# Fitting a nanobody to the otaA carrier domain

The surface our nanobody covers is a mostly helical patch, with hydrophobic side chains set among basic and acidic ones. It belongs to the carrier domain of the highly reducing polyketide synthase otaA from Aspergillus niger.

Target: AAVEVVTRAIVHKLARIMALSVQEIDPQRSLGSYGVDSLVTVDLKAWFQREVGVSIGSGELLGEMAMTQLAQQAADAS

Starting nanobody: QVQLVESGGGLVQPGGSLRLSCAASGFDFDDVIMNWVRQPPGKGLEWVSAINSDGTVTYYADSVEGRFTIIRDNDKKMVYLQMTSLKTEDTAVYYCARVGYASGSGGRRVRLPEGQGTQVTVSS

This is the structural model for those sequences.
């Protein structure tokens, strides 16, 4: 349940930052596959800390983890 | 509805300067990464610059780094491109755009421009 909630939040945040529709985003894919780079990670790190209450590193955000896996990690850390 | 209105283009000699403006409305501007892209005559879109949501991180294409500066003003919902040391190769229609992601050699891809653009012509 927590992982699902965080996953939806990540998808919606990515949609806003990258000006994509939510329907264009597959949460089984990595953020990098949608074009997240070091510039975008600045905004995502701030968002994770502010809205999810966790610190996520740039390496993790730029890595190969699916959004669902990032959500699991965030849920485990909160 | 989303509106992006570019302005400030014109005719300038090589070595000159221009400041482009982009007025944004119809979306949560403060949450969005903004880009400048350009379309030289007879060519496709070329990414120029990007700025993150609060303006603390900027990126530039190699061809413009050191000459162009991207700035945003979230209170006014504006993005600017300060261009200096202009070259004939900078001649293009310039667009601001919301969509950008890294593609290939450090460039960013954007979807089709949402505004009409502003023409910059650098010629002696």
């Amino acid at each position: 349940a927590a992982v699902e909630v965080v996953t939806r939040a990540i998808v919606h945040k990515l949609a806003r930052i990258m000006a994509l529709s939510v329907q264009e985003i597959d949460p089984q894919r990595s953020l990098g596959s949608y074009g997240v780079d070091s510039l975008v990670t600045v905004d995502l790190k701030a968002w994770f800390q502010r809205e999810v209450g966790v610190s996520i590193g740039s390496g993790e955000l730029l890595g190969e983890m699916a959004m669902t896996q990032l959500a699991q990690q965030a849920a485990d850390a909160s | 509805q989303v509106q992006l209105v570019e302005s400030g283009g014109g005719l300038v000699q090589p070595g000159g300067s221009l400041r482009l403006s982009c007025a944004a409305s119809g979306f949560d501007f403060d949450d969005v990464i903004m880009n400048w892209v350009r379309q030289p005559p007879g060519k496709g879109l070329e990414w120029v610059s990007a700025i993150n949501s609060d303006g603390t991180v900027t990126y530039y294409a190699d061809s413009v780094e050191g000459r162009f500066t991207i700035i945003r003003d979230n209170d006014k919902k504006m993005v600017y491109l300060q261009m200096t040391s202009l070259k004939t190769e900078d001649t293009a229609v310039y667009y601001c755009a919301r969509v950008g992601y890294a593609s290939g050699s450090g460039g960013r891809r954007v979807r089709l421009p949402e505004g009409q653009g502003t023409q910059v012509t650098v010629s002696s």

Every structure and binding effect here is computed rather than measured, so treat each as an educated guess. Numbering is sequential along each chain, with no antibody scheme. Each candidate is built from, and compared with, the best design so far, the parent sequence.

## 1. A50I and S53K

What happens when A50I and S53K enlarge two binder side chains? Predicted affinity decreases. In the parent sequence, Ala50 grazes target Leu39 and Ser53 hydrogen-bonds to target Asp43. The candidate cannot be placed reliably, so contacts cannot tell us which substitution is responsible.

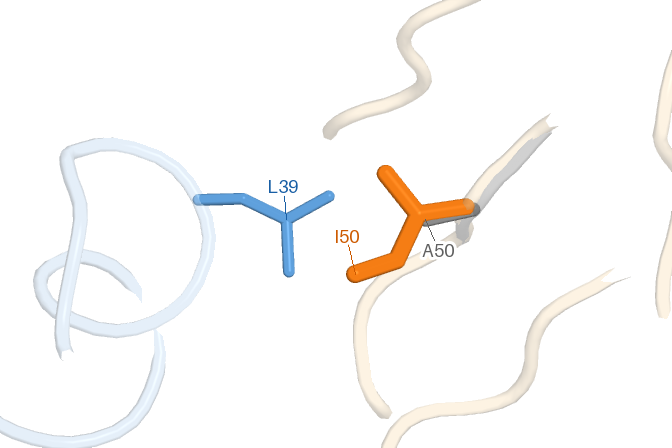
A50I near target Leu39, overlaid on the parent's pose, with the old side chain gray, the new orange and the target blue. In every panel, a dashed line is a polar contact in that particular model; only those that persist from model to model count as bonds in the text.

## 2. Y59S

How does Y59S, trading a ring for a small hydroxyl side chain, fare? The predicted effect is positive, and it carries forward. Binder Tyr59 rests against target Leu39, whereas serine only brushes it. Perhaps the ring is too bulky here.

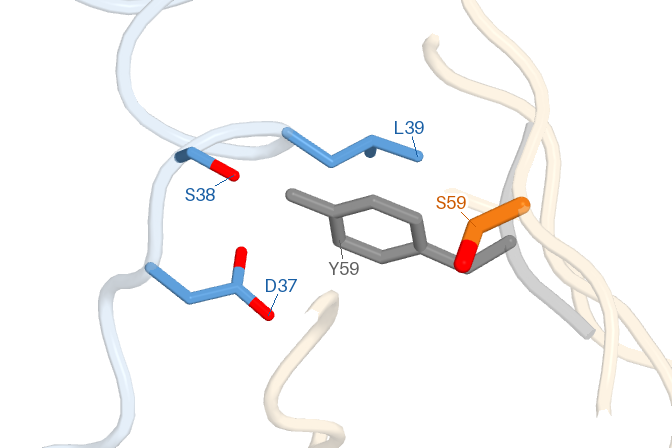
Y59S with target Asp37, Ser38 and Leu39.

## 3. A50T and A102R

What do you expect from A50T with A102R? Predicted affinity is essentially unchanged, so the parent sequence stays. Binder Thr50 sits more snugly against target Leu39 than alanine does, without evident benefit. At binder position 102, neither residue holds a lasting contact in this background.

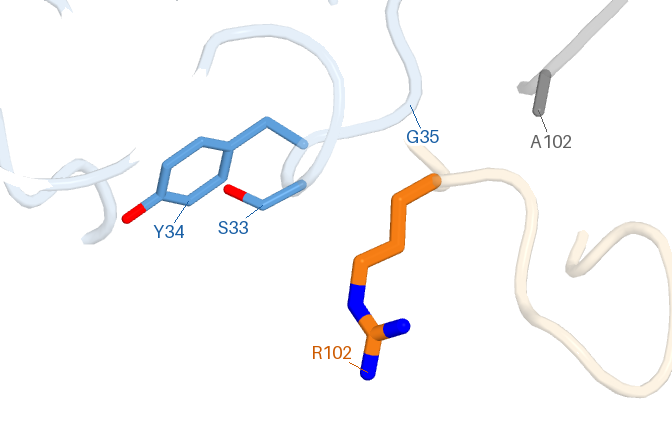
A102R near target Ser33, Tyr34 and Gly35, with the parent overlaid on the new pose.

## 4. S59L and G100V

Where do the more hydrophobic S59L and G100V take us? Predicted affinity falls. Binder Leu59 settles against target Leu39 and binder Tyr101 gains target Leu20, but Val100 loses glycine's faint contact with target Met18. Bulk at 59 may again be unwelcome, though the pairing leaves that open.

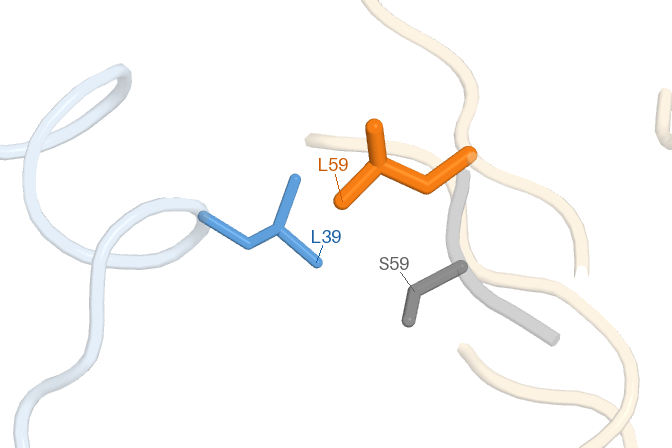
S59L beside target Leu39.

## 5. G100W

And if G100W alone swaps the smallest residue for the largest? The predicted effect is neutral, and glycine stays. Its light touch on target Met18 disappears, and tryptophan finds no stable partner on the target, suggesting that its bulk is accommodated without being used.

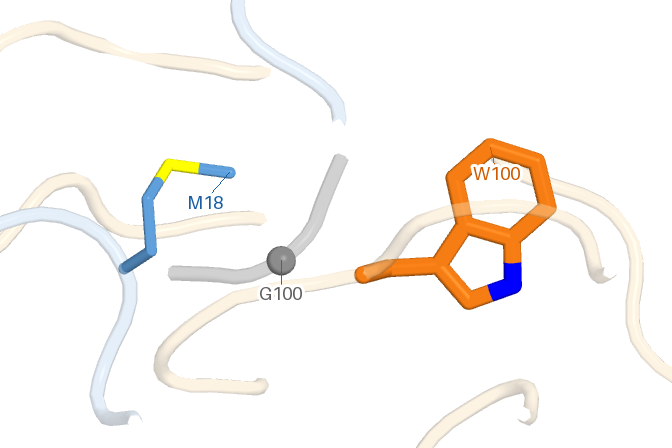
G100W with target Met18.

## 6. S53G

What follows when S53G removes a side chain? Predicted affinity decreases. Binder Ser53 hydrogen-bonds to target Asp43 through both backbone and hydroxyl, while glycine hardly reaches it. New contacts elsewhere, including a backbone hydrogen bond between binder Ile33 and target Ile17, apparently fail to compensate.

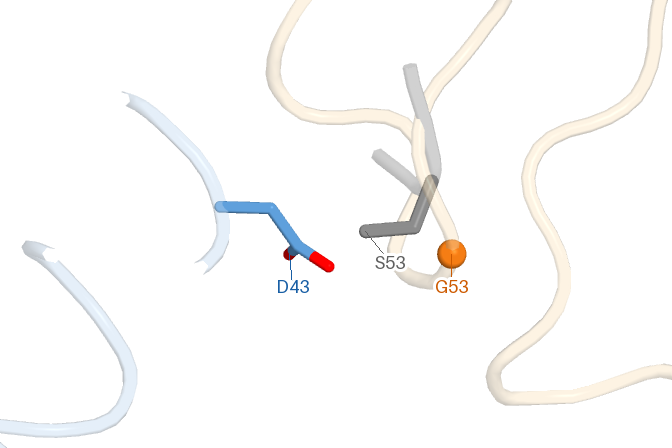
S53G beside target Asp43.

## 7. S53A and R111Y

How about S53A together with R111Y? Predicted affinity increases, and both join the parent sequence. Binder Ala53 keeps the backbone hydrogen bond to target Asp43, which may matter more than the hydroxyl. Binder Tyr111 gives up arginine's contacts with target Ala19.

The pose also shifts: binder Arg98 loosens from target Ala19, binder Tyr101 meets target Leu20 and the Ser33 backbone, and binder Arg109 leans on target Asp37. Neither substitution can take sole credit.

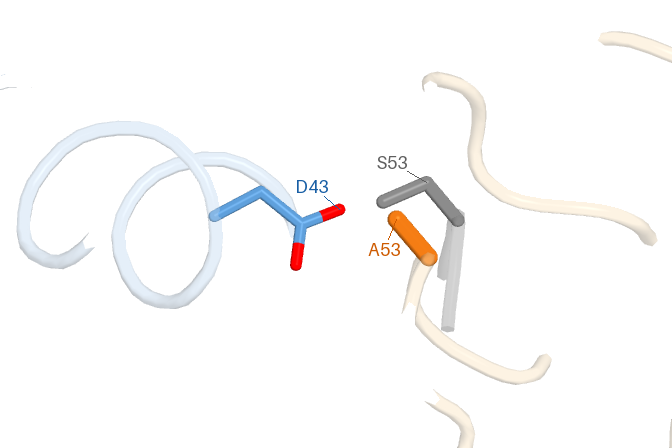
S53A beside target Asp43.

## 8. D28Y and G100F

What do the aromatic rings of D28Y and G100F bring? The predicted effect is strongly negative. Binder Tyr28 and Phe100 make closer contact with target Arg16 and Ala19, respectively, but binder Arg109 loses its packing against target Asp37. That loss, or removing an acid near target Arg16, could outweigh the gains.

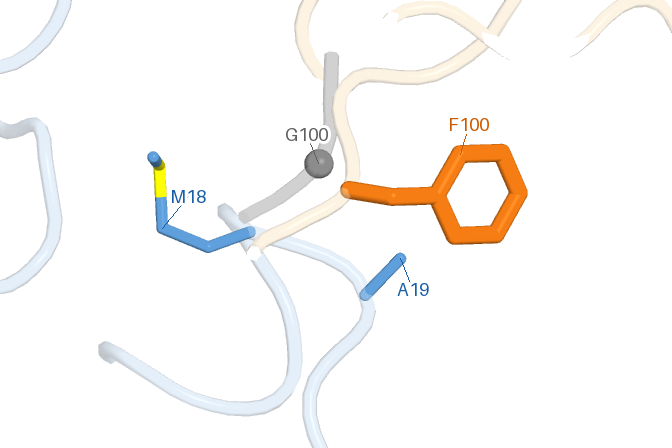
G100F with target Met18 and Ala19.

## 9. D31Q and R109W

Suppose D31Q and R109W each remove a charge: what then? Predicted affinity drops sharply. The parent has salt bridges from Asp31 to target Arg16 and from Arg109 to target Asp37. Neutral replacements cannot form these, a plausible cause, although the candidate yields no trustworthy pose to inspect.

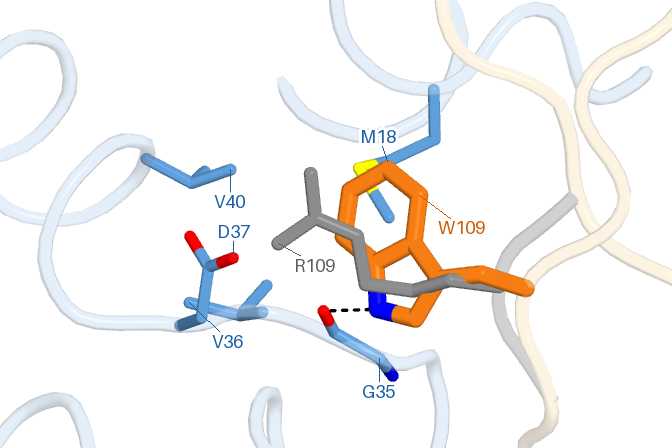
R109W with target Met18, Gly35, Val36, Asp37 and Val40.

## 10. R109T and L112V

What comes of shortening side chains with R109T and L112V? Predicted affinity decreases greatly. Binder Thr109 merely skims target Met18 and Gly35, and the salt bridge to target Asp37 is gone. Binder position 112 loses only a marginal contact with target Ala19, making the missing arginine the likelier cause.

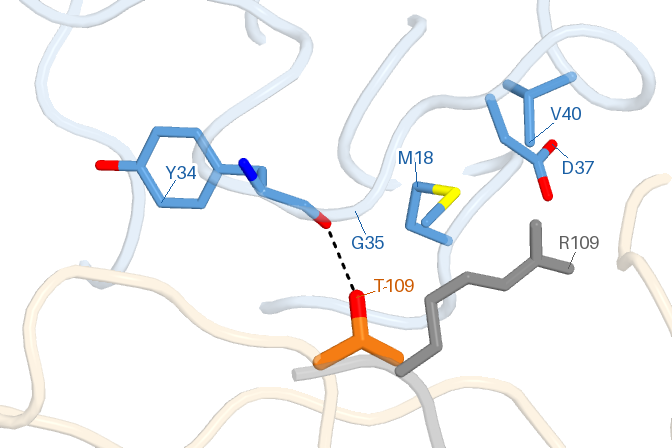
R109T with target Met18, Tyr34, Gly35, Asp37 and Val40.

## 11. I33P and S59V

Which way do I33P and S59V move the prediction? Predicted affinity rises, and both are kept. Binder Pro33 touches target Leu39 and Val40 more lightly than isoleucine does, and Val59, like serine, just grazes that leucine.

The gains appear elsewhere: the binder's Asp31 backbone hydrogen-bonds to target Lys13, its Val32 meets target Ile17, and its Asn52 nestles against target Asp43. Proline's restricted backbone may help shape the loop, though valine could contribute too.

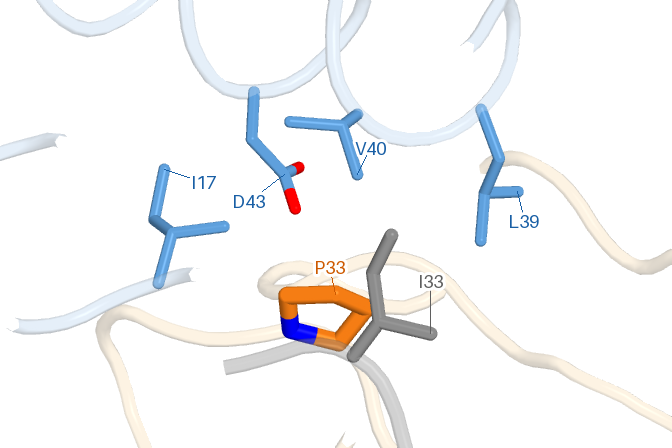
I33P with target Ile17, Leu39, Val40 and Asp43.

## 12. P33K and R98M

What if P33K adds a positive charge while R98M removes one? The predicted effect is large and negative, with no dependable pose. Binder Pro33 lies near target Ile17, Leu39 and Val40, a greasy setting that may suit lysine poorly. Binder Arg98 only brushes target Ala19, but its loss may also matter.

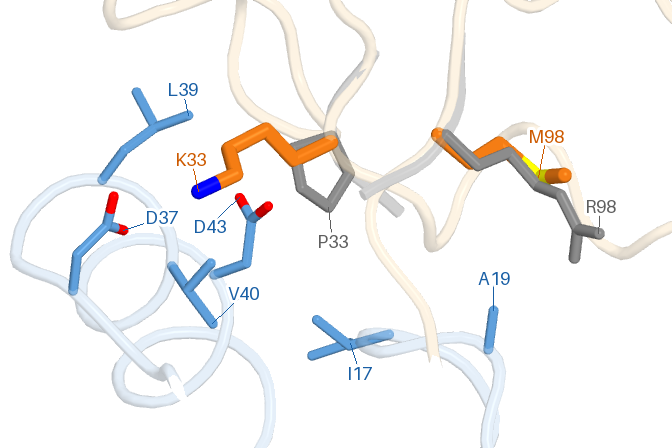
P33K and R98M overlaid on the parent's pose, with target Ile17, Ala19, Asp37, Leu39, Val40 and Asp43.

## 13. T56S

What is the effect of deleting a methyl group with T56S? Predicted affinity holds about level, and the parent sequence stands. Both residues make only glancing contact with target Val42, so the methyl seems to contribute little.

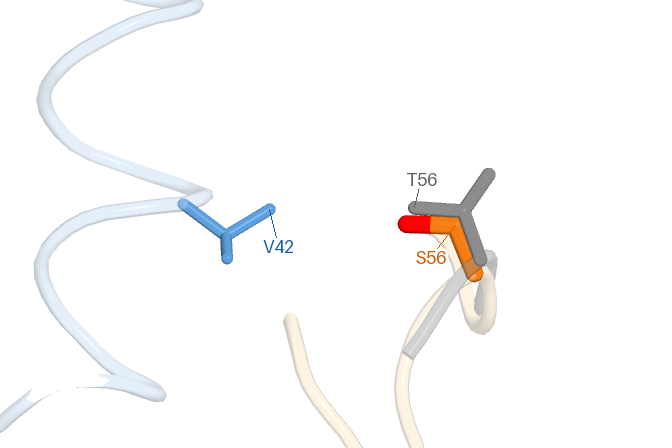
T56S beside target Val42.

## 14. P33I and Y101V

How does the candidate with P33I and Y101V compare? Predicted affinity goes down. Binder Val101 lies against target Met18 and Leu20, but lacks tyrosine's contact with target Tyr34 and its hydrogen bonds to target Arg29 and the Met18 and Ser33 backbones.

Binder Ile33 regains its hold on target Leu39 and Val40, while binder Val32 leaves target Ile17 and binder Asp28 loses a salt bridge to target Arg16. Either substitution could account for the decline.

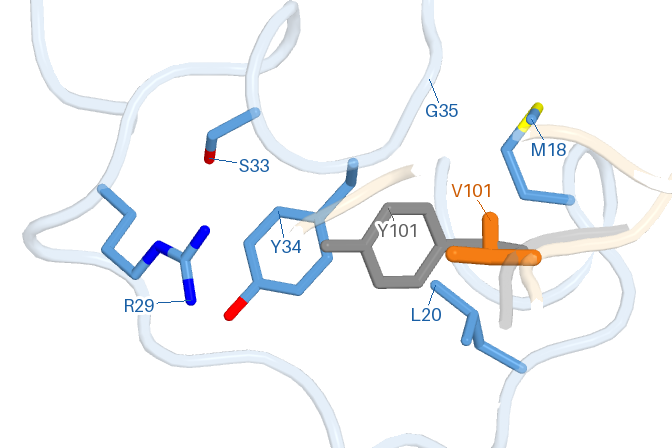
Y101V with target Met18, Leu20, Arg29, Ser33, Tyr34 and Gly35.

## 15. D31E and R109T

What is your guess for D31E with R109T? The predicted effect is negative. Binder Glu31 keeps the backbone hydrogen bond and adds salt bridges to target Lys13 and Arg16, but binder Thr109 again forfeits target Asp37. The decrease is milder than in candidate 10, so glutamate may partly compensate, though the parent sequences differ.

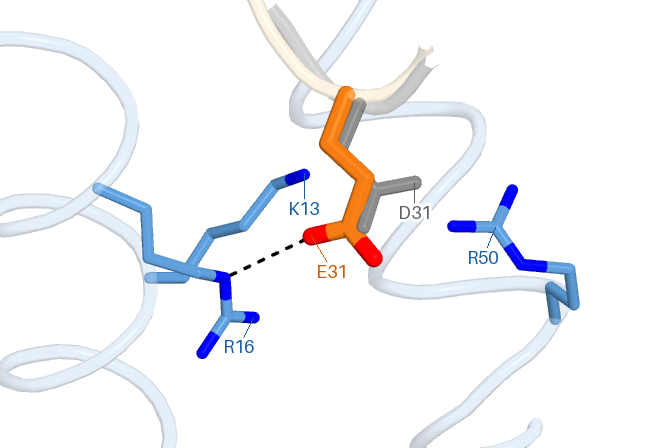
D31E with target Lys13, Arg16 and Arg50.

## 16. D31Y and N52F

How do D31Y and N52F, both introducing rings, turn out? Predicted affinity falls steeply, and no reliable complex emerges. In the parent, Asp31 bonds to target Lys13 through its backbone, while Asn52 fits against target Leu39 and hydrogen-bonds to target Asp43. Phenylalanine's side chain cannot make that bond, and either ring might crowd the interface.

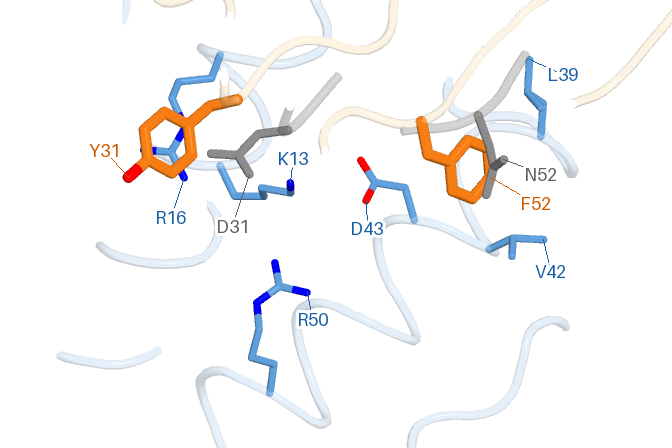
N52F and D31Y with target Lys13, Arg16, Leu39, Val42, Asp43 and Arg50.

## The resulting design

Candidate 11 is the best overall. It carries I33P, S53A, Y59V and R111Y relative to the start, with far higher predicted affinity and a confidently modelled interface.

Final nanobody: QVQLVESGGGLVQPGGSLRLSCAASGFDFDDVPMNWVRQPPGKGLEWVSAINADGTVTVYADSVEGRFTIIRDNDKKMVYLQMTSLKTEDTAVYYCARVGYASGSGGRRVYLPEGQGTQVTVSS

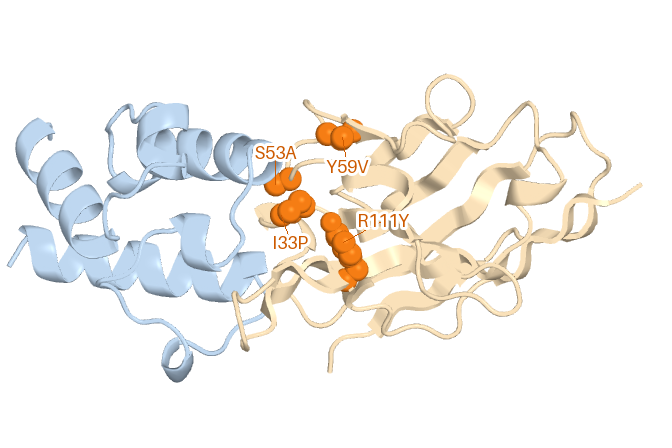
The final complex, with the target pale blue, the binder pale orange and side chains that differ from the start as orange spheres.

## What does this target want?

The predictions favor complementary charges: a binder arginine at 109 reaching target Asp37, and acidic residues at binder 28 and 31 near target Lys13 and Arg16. Target Asp43 is served by hydrogen bonds from binder Asn52 and the backbone of a small residue at 53, alanine or serine. Binder Tyr101 offers both a ring for target Leu20 and Tyr34 and a hydroxyl for hydrogen bonding. The binder's compact Val32, Val57 and Val99 cover target Ile17, Leu39, Val42 and Met18, with proline favored at binder 33 and a modest side chain at 59.

The predictions argue against glycine at binder 53 and tyrosine at 59, and show no reward for enlarging 100. More tentatively, because those substitutions come in pairs, they disfavor replacing binder Arg109, Asn52 or Tyr101, or putting lysine at 33 or 53. Extra packing alone does not reliably raise predicted affinity.